# Nanobody side chains around an aromatic patch on a bacterial synthase

A phenylalanine in a loop was the most distinctive feature of this site: four side chains of the starting nanobody (VHH) packed against it in the model. It belongs to L-threonylcarbamoyladenylate synthase from Elusimicrobiota, an enzyme family that helps make a modified base in tRNA. Every structure and ranking here was computed, none was measured, and whether any of these designs really binds is unknown.

Target: MKKTLKISHIEKDAHKKVADVIKSGGVAIVPTETVYGFAADAFNTEAKNIIYKIKGRSYKKPLVVMTPDIESVKVLVEIPQKALKIAKKFWPGQLTLIFPTTELGKILSGGRDNLGVRIPNNVFMLKLLKEIASPVWTTSVNASGKKSAKNYKDVLEFDGVADVIVDGGKCEFSFESTVIDMVKFPYVIVRKGCLNTNEILKYI

Starting nanobody: QVQLQESGGGLVQAGGSLRLSCAVSGITVSSLRMYWYRQAPGKQRELVAIITPNGNLFYADSAKGRFTISRDNTKNTVYLQMDNLKPEDTAVYYCNAVRGSSRYWGQGTQVTVSS

A model of the two together, with the target as the first chain:
């Protein structure tokens, strides 16, 4: 069995230690303000495949990319001008937006024409994402079709499977992000999460 | 000073092969995310292939199955093996390196594929 590193998000240089694991091709379990996520370097196909295997997730179901800022998002996806207002208003935050891929986004996703992206509002995660300096594949911590992990105790069942588990306590919102598909107008609410969709849509 | 120098381009008949080289100086090649791009006359530069420090490989659809990116750490060089070449592969090929926020470009090498 794999020896899982367990580390508190408040430990000195925790984000650097976790970044080293991810940059080396490890799979991490990390807190966000919504739910806990699996995380792997977007440039590491083996680590991405390990996430699918751990979750029992169909490879047809895409992962989300997290980045620390909008300029990093633009490397992977095409953001329409209307959506830029929304992204700037609600990111960092509990919002996942789906956009058409750039050339690089298509290549990293294995040929997908669109991609879900998010800038999370969690201090540890933002420091981690900046330290990695590479896009990060994410998905909620759970077996496929099961409840998402909302606090540290929920993720301990993955001890011996993940390379690192970060203790962030209970996620602030303990509910999943809102997801909007912005590939084509009219835009589609894919998932009603933490963030009120009526507030978002008035900026469109 | 980090420098990238492409070589190995030339004229080849359709169906033929070429091997491009990108010699890297001033930095260890294994510390870099290395890219091959190409630019055909009148077209935008397009991504062809990527090799990461950890050895992960990525290809554009136009390259899959015909092109292979590789790295030789002892020669500090990245390669693009191009097989079953087609006239639409005619372009200037560039290598590009990324480390953190730093990005470096080579001067390019011409590949011409005749019918």

Numbering runs sequentially along each chain and follows no antibody scheme. The phenylalanine is the target's Phe43. In the starting model, the binder's Arg33 (CDR1) and Ile50, Thr52 and Phe58 (CDR2) packed against it, and Phe58 also reached the target's Ile107 and Leu108. Two more CDR2 side chains hydrogen-bonded to target backbone: Asn54 to Lys23 and Asn56 to Thr45. In the framework, the binder's Leu47 packed along the target's helix and hydrogen-bonded to Glu103 through its own backbone, while the binder's Glu46 sat near that same glutamate, an unhelpful pairing of like charges.

## The patch around Phe43

The first mutant combined R33M in CDR1 with F58L in CDR2. It ranked far worse than the baseline, which stayed as it was. Both original side chains had packed against the target's Phe43, and the model found no placement for the mutant that could be trusted, so its new contacts can't be read. Methionine removed a positive charge and leucine removed an aromatic ring; either loss might have mattered, and the pair can't be separated.

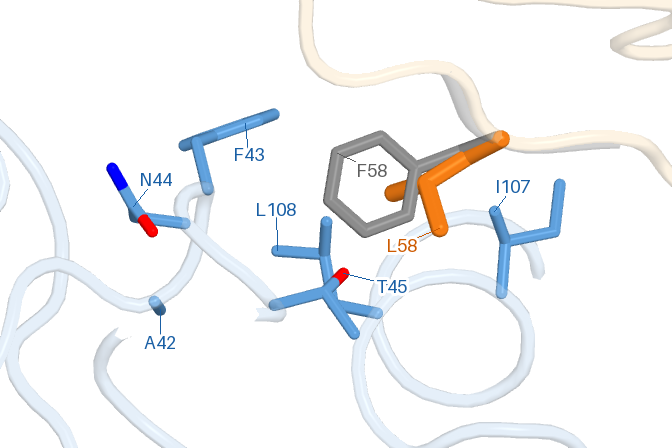
F58L, with the old side chain in gray, the new one in orange and target residues including Phe43, Ile107 and Leu108 in blue, laid onto the earlier design's pose. These views use one predicted model apiece and draw its polar contacts as dashes; the text follows the consensus of the predictions, so the two can differ.

The next mutant carried one replacement, N54Y in CDR2. The calculation strongly disfavored it, and the baseline was kept. Asn54 had hydrogen-bonded to the backbone of the target's Lys23, and no reliable pose showed what tyrosine did instead. Its much greater bulk may have been hard to fit in this background.

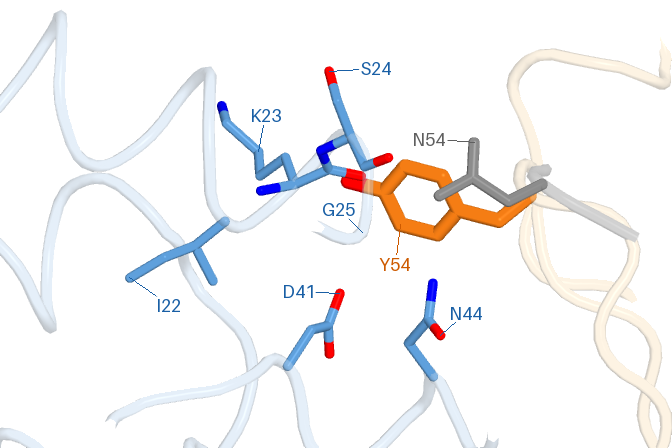
N54Y, laid onto the earlier design's pose, with the target's Ile22, Lys23, Gly25 and Asp41 among the residues drawn.

Three replacements came together in the following mutant: R33F in CDR1, plus I50L and Y59W in CDR2. It underperformed the baseline by a wide margin in silico and was dropped. Arg33 and Ile50 had both packed against Phe43, whereas Tyr59 had made only slight contact with the target's Ile107. The added aromatic bulk may have been poorly accommodated, but nothing here singles out one replacement.

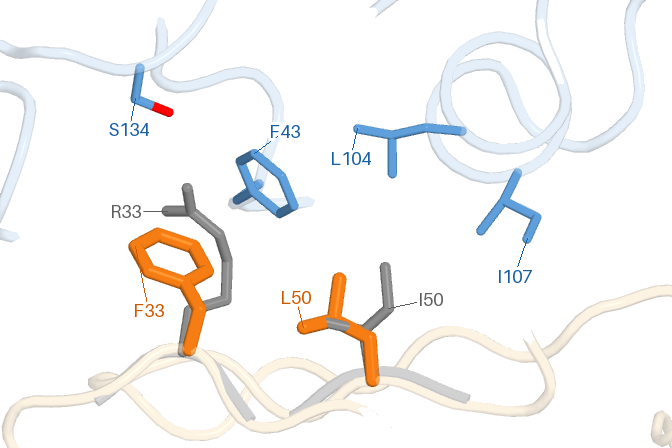
R33F and I50L, laid onto the earlier design's pose, near the target's Phe43, Leu104, Ile107 and Ser134.

## The polar edge of CDR2

Another triple mutant joined S31D in CDR1 to N54Y and N56D in CDR2. It ranked better than the baseline, and all three replacements were carried forward. Tyr54 was now modelled with hydrogen bonds to the target's Asp41 and to the backbone of Ile22 and Lys23, and it packed across Lys23, Gly25, Asp41, Phe43 and Asn44. Asp56 kept the bond to Thr45's backbone and added one to its side chain. Residue 31 had no lasting contact with the target before or after. Since N54Y had failed alone, the tyrosine probably needed at least one of its two companions.

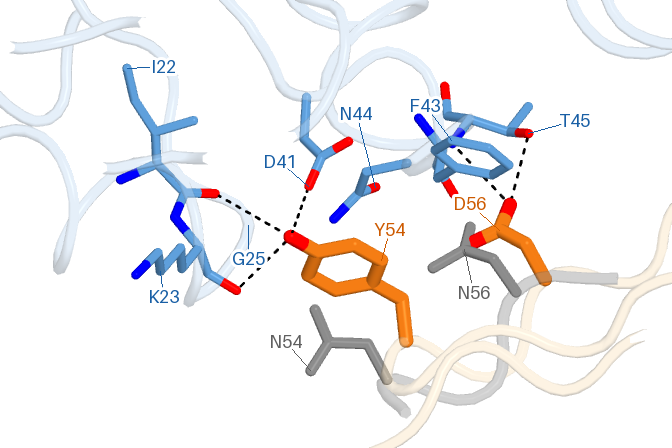
N54Y and N56D beside the target's Lys23, Asp41, Phe43, Asn44 and Thr45.

From that new baseline, a mutant took Y54F, D56N and F58H, all in CDR2. It ranked far worse, so Tyr54, Asp56 and Phe58 stayed. The three replacements removed a hydroxyl that had bonded to Asp41, removed a negative charge beside Thr45, and put a more polar ring where Phe58 had packed against Phe43, Ile107 and Leu108. Any of these could plausibly have hurt, and this mutant alone can't say which did.

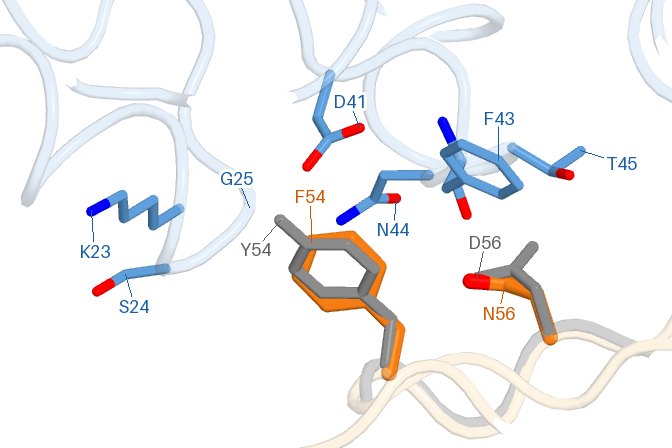
Y54F and D56N, laid onto the earlier design's pose, with the target's Lys23, Asp41, Asn44 and Thr45 among the residues drawn.

## The CDR2 base and the CDR3 loop

I50L was then tried by itself in CDR2. The calculation placed it level with the baseline, and Ile50 was retained. Isoleucine had only grazed the target's Phe43 and Leu104, while leucine packed more firmly against Phe43. The two side chains are equal in size and similarly greasy, which may be why the ranking hardly moved.

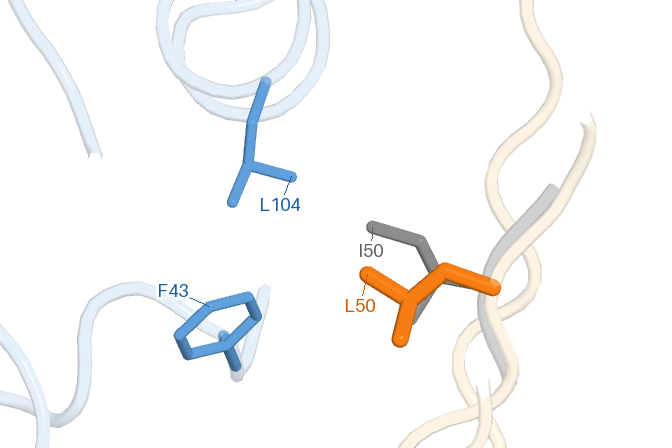
I50L beside the target's Phe43 and Leu104.

R103S, in CDR3, was the next single replacement. It neither outperformed nor underperformed the baseline to any meaningful degree, and Arg103 was kept. Neither side chain held a lasting contact with the target, which fits a position that had little influence on the predicted interface.

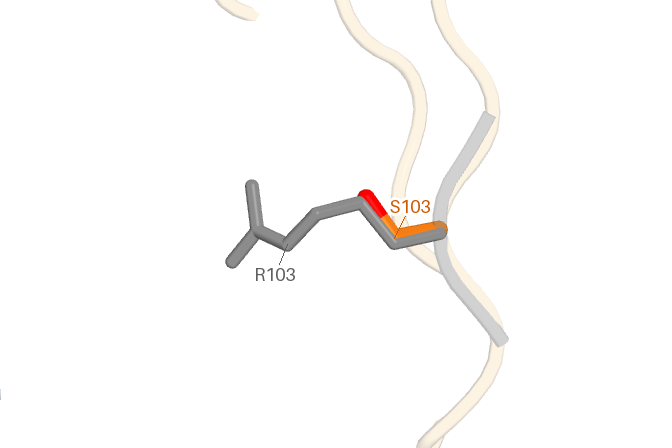
R103S, with no target residue close enough to be drawn.

A double mutant paired D56T in CDR2 with G100V in CDR3. It was heavily disfavored by the calculation, leaving the baseline unchanged. Asp56 had bonded to both the backbone and the side chain of Thr45, and Gly100 had lightly touched the target's Ala133. Threonine gave up the negative charge and valine added bulk, so there were two possible causes and no way here to choose between them.

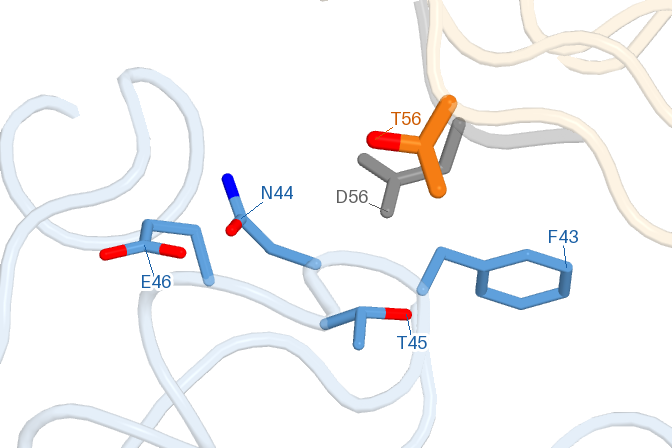
D56T near the target's Phe43, Asn44, Thr45 and Glu46.

## Thr45 and the helix side

D56N was tested alone in CDR2. This mutant, too, ranked far worse than the baseline, so Asp56 remained. Asparagine is almost the same size as aspartate but has no charge, which suggests that the negative charge mattered next to Thr45 in this background. The starting design had carried Asn56, but alongside Asn54 rather than Tyr54.

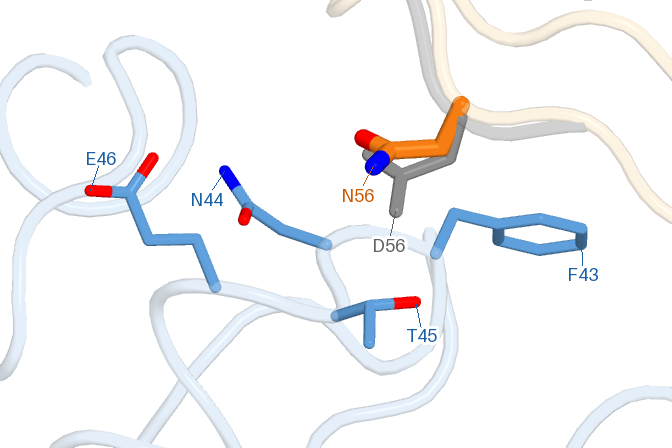
D56N, laid onto the earlier design's pose, near the target's Phe43, Asn44, Thr45 and Glu46.

At the neighboring CDR2 position 59, a mutant carried Y59R alone. In silico it fell far behind the baseline, and Tyr59 stayed. The tyrosine had made only slight contact with the target's Ile107, so the contacts don't account for so large a drop.

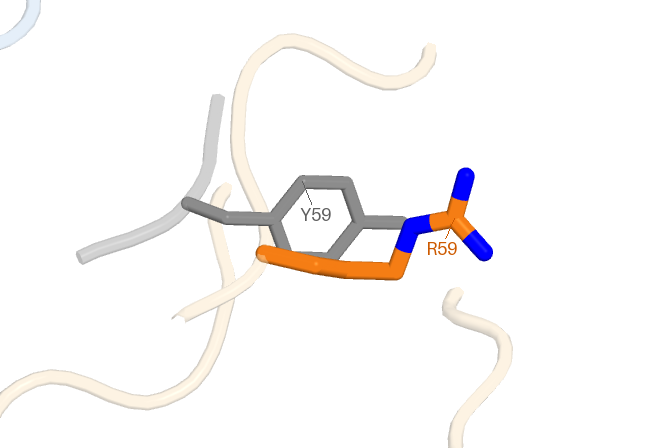
Y59R, with no target residue close enough to be drawn.

I50L returned in the next mutant, now together with F58L, again in CDR2. The pair outperformed the baseline, and both leucines were carried forward. Leu50 packed against Phe43. Leu58 kept the contact with Ile107 but gave up those with Phe43 and Leu108. Because I50L alone had changed almost nothing, F58L seems to have contributed, either by itself or through the pairing; a smaller side chain may simply have sat better there.

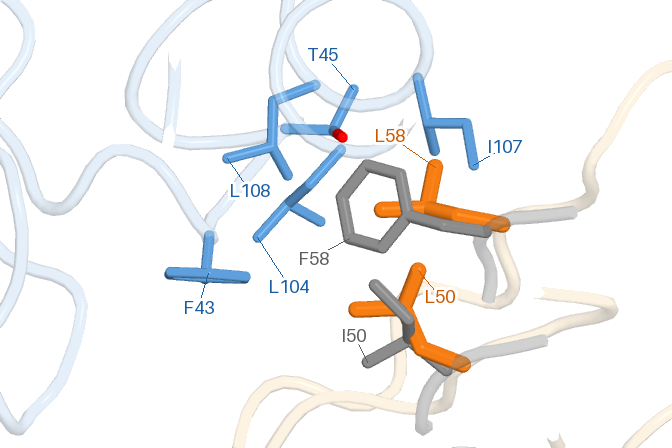
F58L and I50L near the target's Phe43, Leu104, Ile107 and Leu108.

## Tyr54 and the CDR1 side

Y54T was a single replacement in CDR2. It ranked far worse, and Tyr54 was kept. Threonine retains a hydroxyl but has no ring and is much smaller, so the broad packing from Lys23 to Asn44 probably could not be reproduced.

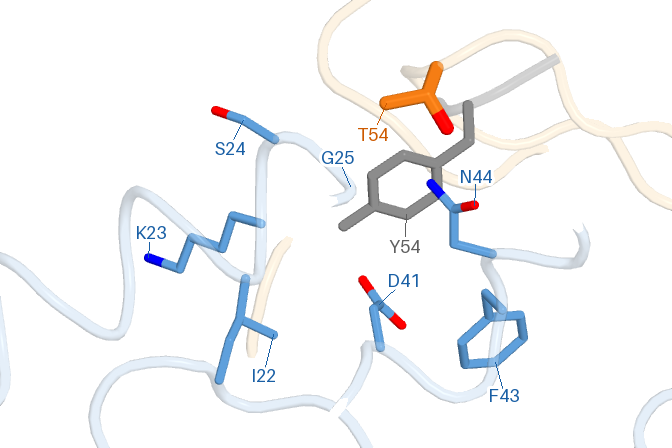
Y54T, with the target's Lys23, Gly25, Asp41, Phe43 and Asn44 among the residues drawn.

In CDR1, Y35F was tested alone. The calculation favored it over the baseline, and Phe35 was carried forward. Tyr35 had packed against the target's Leu104; Phe35 packed against Phe43 instead, and Arg33 gained a hydrogen bond to the backbone of Ala133. Losing the hydroxyl made residue 35 less polar, which likely suited this greasy surface.

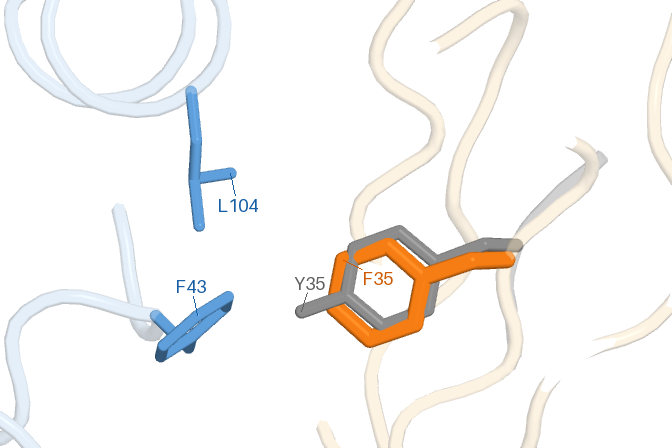
Y35F beside the target's Phe43 and Leu104.

L58I followed in CDR2, alone. It was disfavored by a large margin, so Leu58 stayed. Leucine had packed against Ile107, and isoleucine is just as large and as greasy. Size and polarity therefore don't explain the result, though the different branching of the side chain may have played a part.

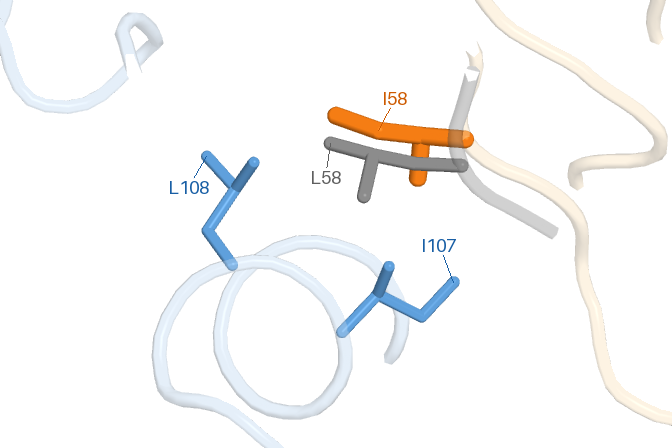
L58I near the target's Ile107 and Leu108.

Next came R33K in CDR1 with D56M and Y59R in CDR2. This mutant ranked far below the baseline, which was unchanged. Y59R had already failed alone and might have been enough to cause the drop. D56M also removed the charge that had bonded to Thr45, while R33K preserved the positive charge beside Phe43, and its own effect remains unknown.

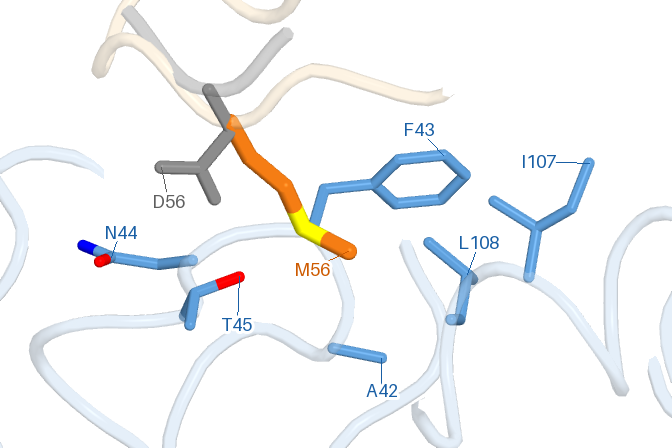
D56M, laid onto the earlier design's pose, with the target's Phe43, Asn44, Thr45 and Ile107 among the residues drawn.

R33Q in CDR1 was then combined with Y54F in CDR2. The mutant underperformed badly in silico, and neither replacement was kept. Glutamine lacks arginine's charge, and phenylalanine lacks the hydroxyl that had bonded to Asp41. Both are reasonable suspects, but they were not tested apart.

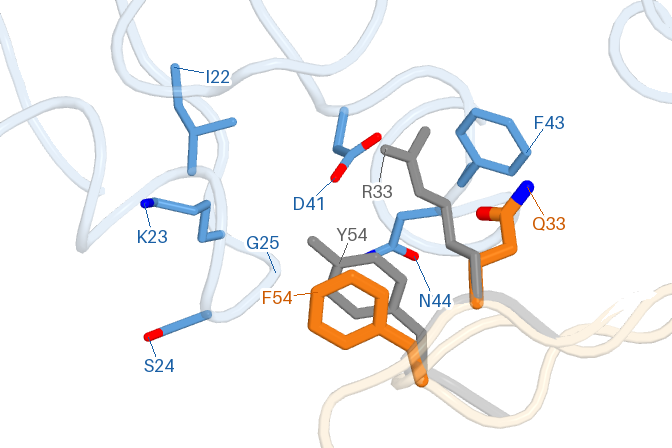
Y54F and R33Q, laid onto the earlier design's pose, with the target's Lys23, Asp41, Phe43 and Asn44 among the residues drawn.

Another mutant held L50K and Y59G in CDR2 and G100S in CDR3. It ranked far worse, and the baseline stood. Leu50 had packed against Phe43 and Leu104, where a charged lysine would be expected to fit poorly. Tyr59 and Gly100 had made only slight contacts, with Ile107 and Ala133, and their share of the drop can't be judged.

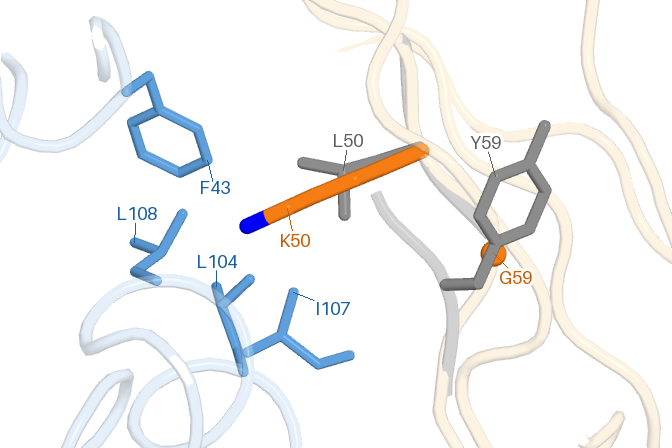
L50K and Y59G, laid onto the earlier design's pose, near the target's Phe43, Leu104, Ile107 and Leu108.

The best design overall was therefore the Y35F mutant, which differed from the start by S31D, Y35F, I50L, N54Y, N56D and F58L. It ranked far better than the starting nanobody, although its predicted interface was only moderately confident.

Final design: QVQLQESGGGLVQAGGSLRLSCAVSGITVSDLRMFWYRQAPGKQRELVALITPYGDLLYADSAKGRFTISRDNTKNTVYLQMDNLKPEDTAVYYCNAVRGSSRYWGQGTQVTVSS

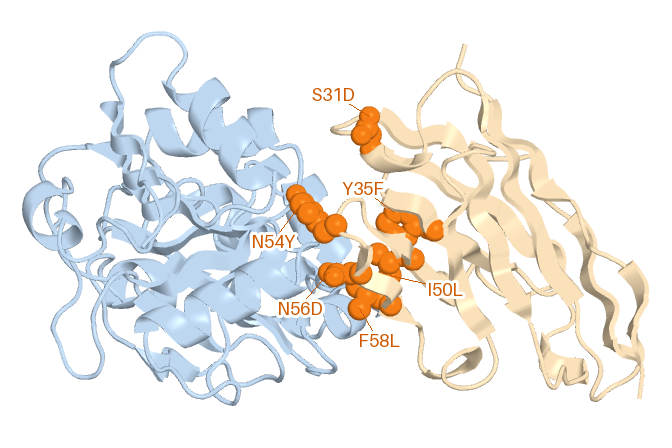
The whole final complex, with the target in pale blue, the binder in pale orange and the side chains that differ from the start as orange spheres.

## What this target wants from a binder

The predictions favor a greasy surface against Phe43 and the neighboring helix. Phenylalanine at binder position 35 was preferred to tyrosine. Leucine at 50 was no better than isoleucine alone but did well alongside Leu58, and the one mutant with lysine there failed. At 58, leucine was favored in that pairing, while isoleucine was strongly disfavored, so shape may matter as well as greasiness.

Along the polar edge, the predictions favor a large aromatic side chain with a hydroxyl at 54, close to Lys23 and Asp41, provided its surroundings suit it: tyrosine failed alone in the starting design. Threonine failed outright there, and phenylalanine failed only in combinations. Beside Thr45, aspartate at 56 is favored once Tyr54 is present, since reverting it to asparagine was costly.

Some advice is less certain. Keeping Arg33 is prudent, as every mutant that replaced it ranked far worse, but each also carried other changes. Tyr59 is best left alone, and arginine in particular avoided there, even though the modelled contacts don't show why. Gly100 was changed only in company, and S31D was never isolated. Position 103 appears tolerant of at least serine. Finally, the binder's Glu46 still faces the target's Glu103; that clash of charge was never tested, but general chemistry argues against adding more negative charge nearby.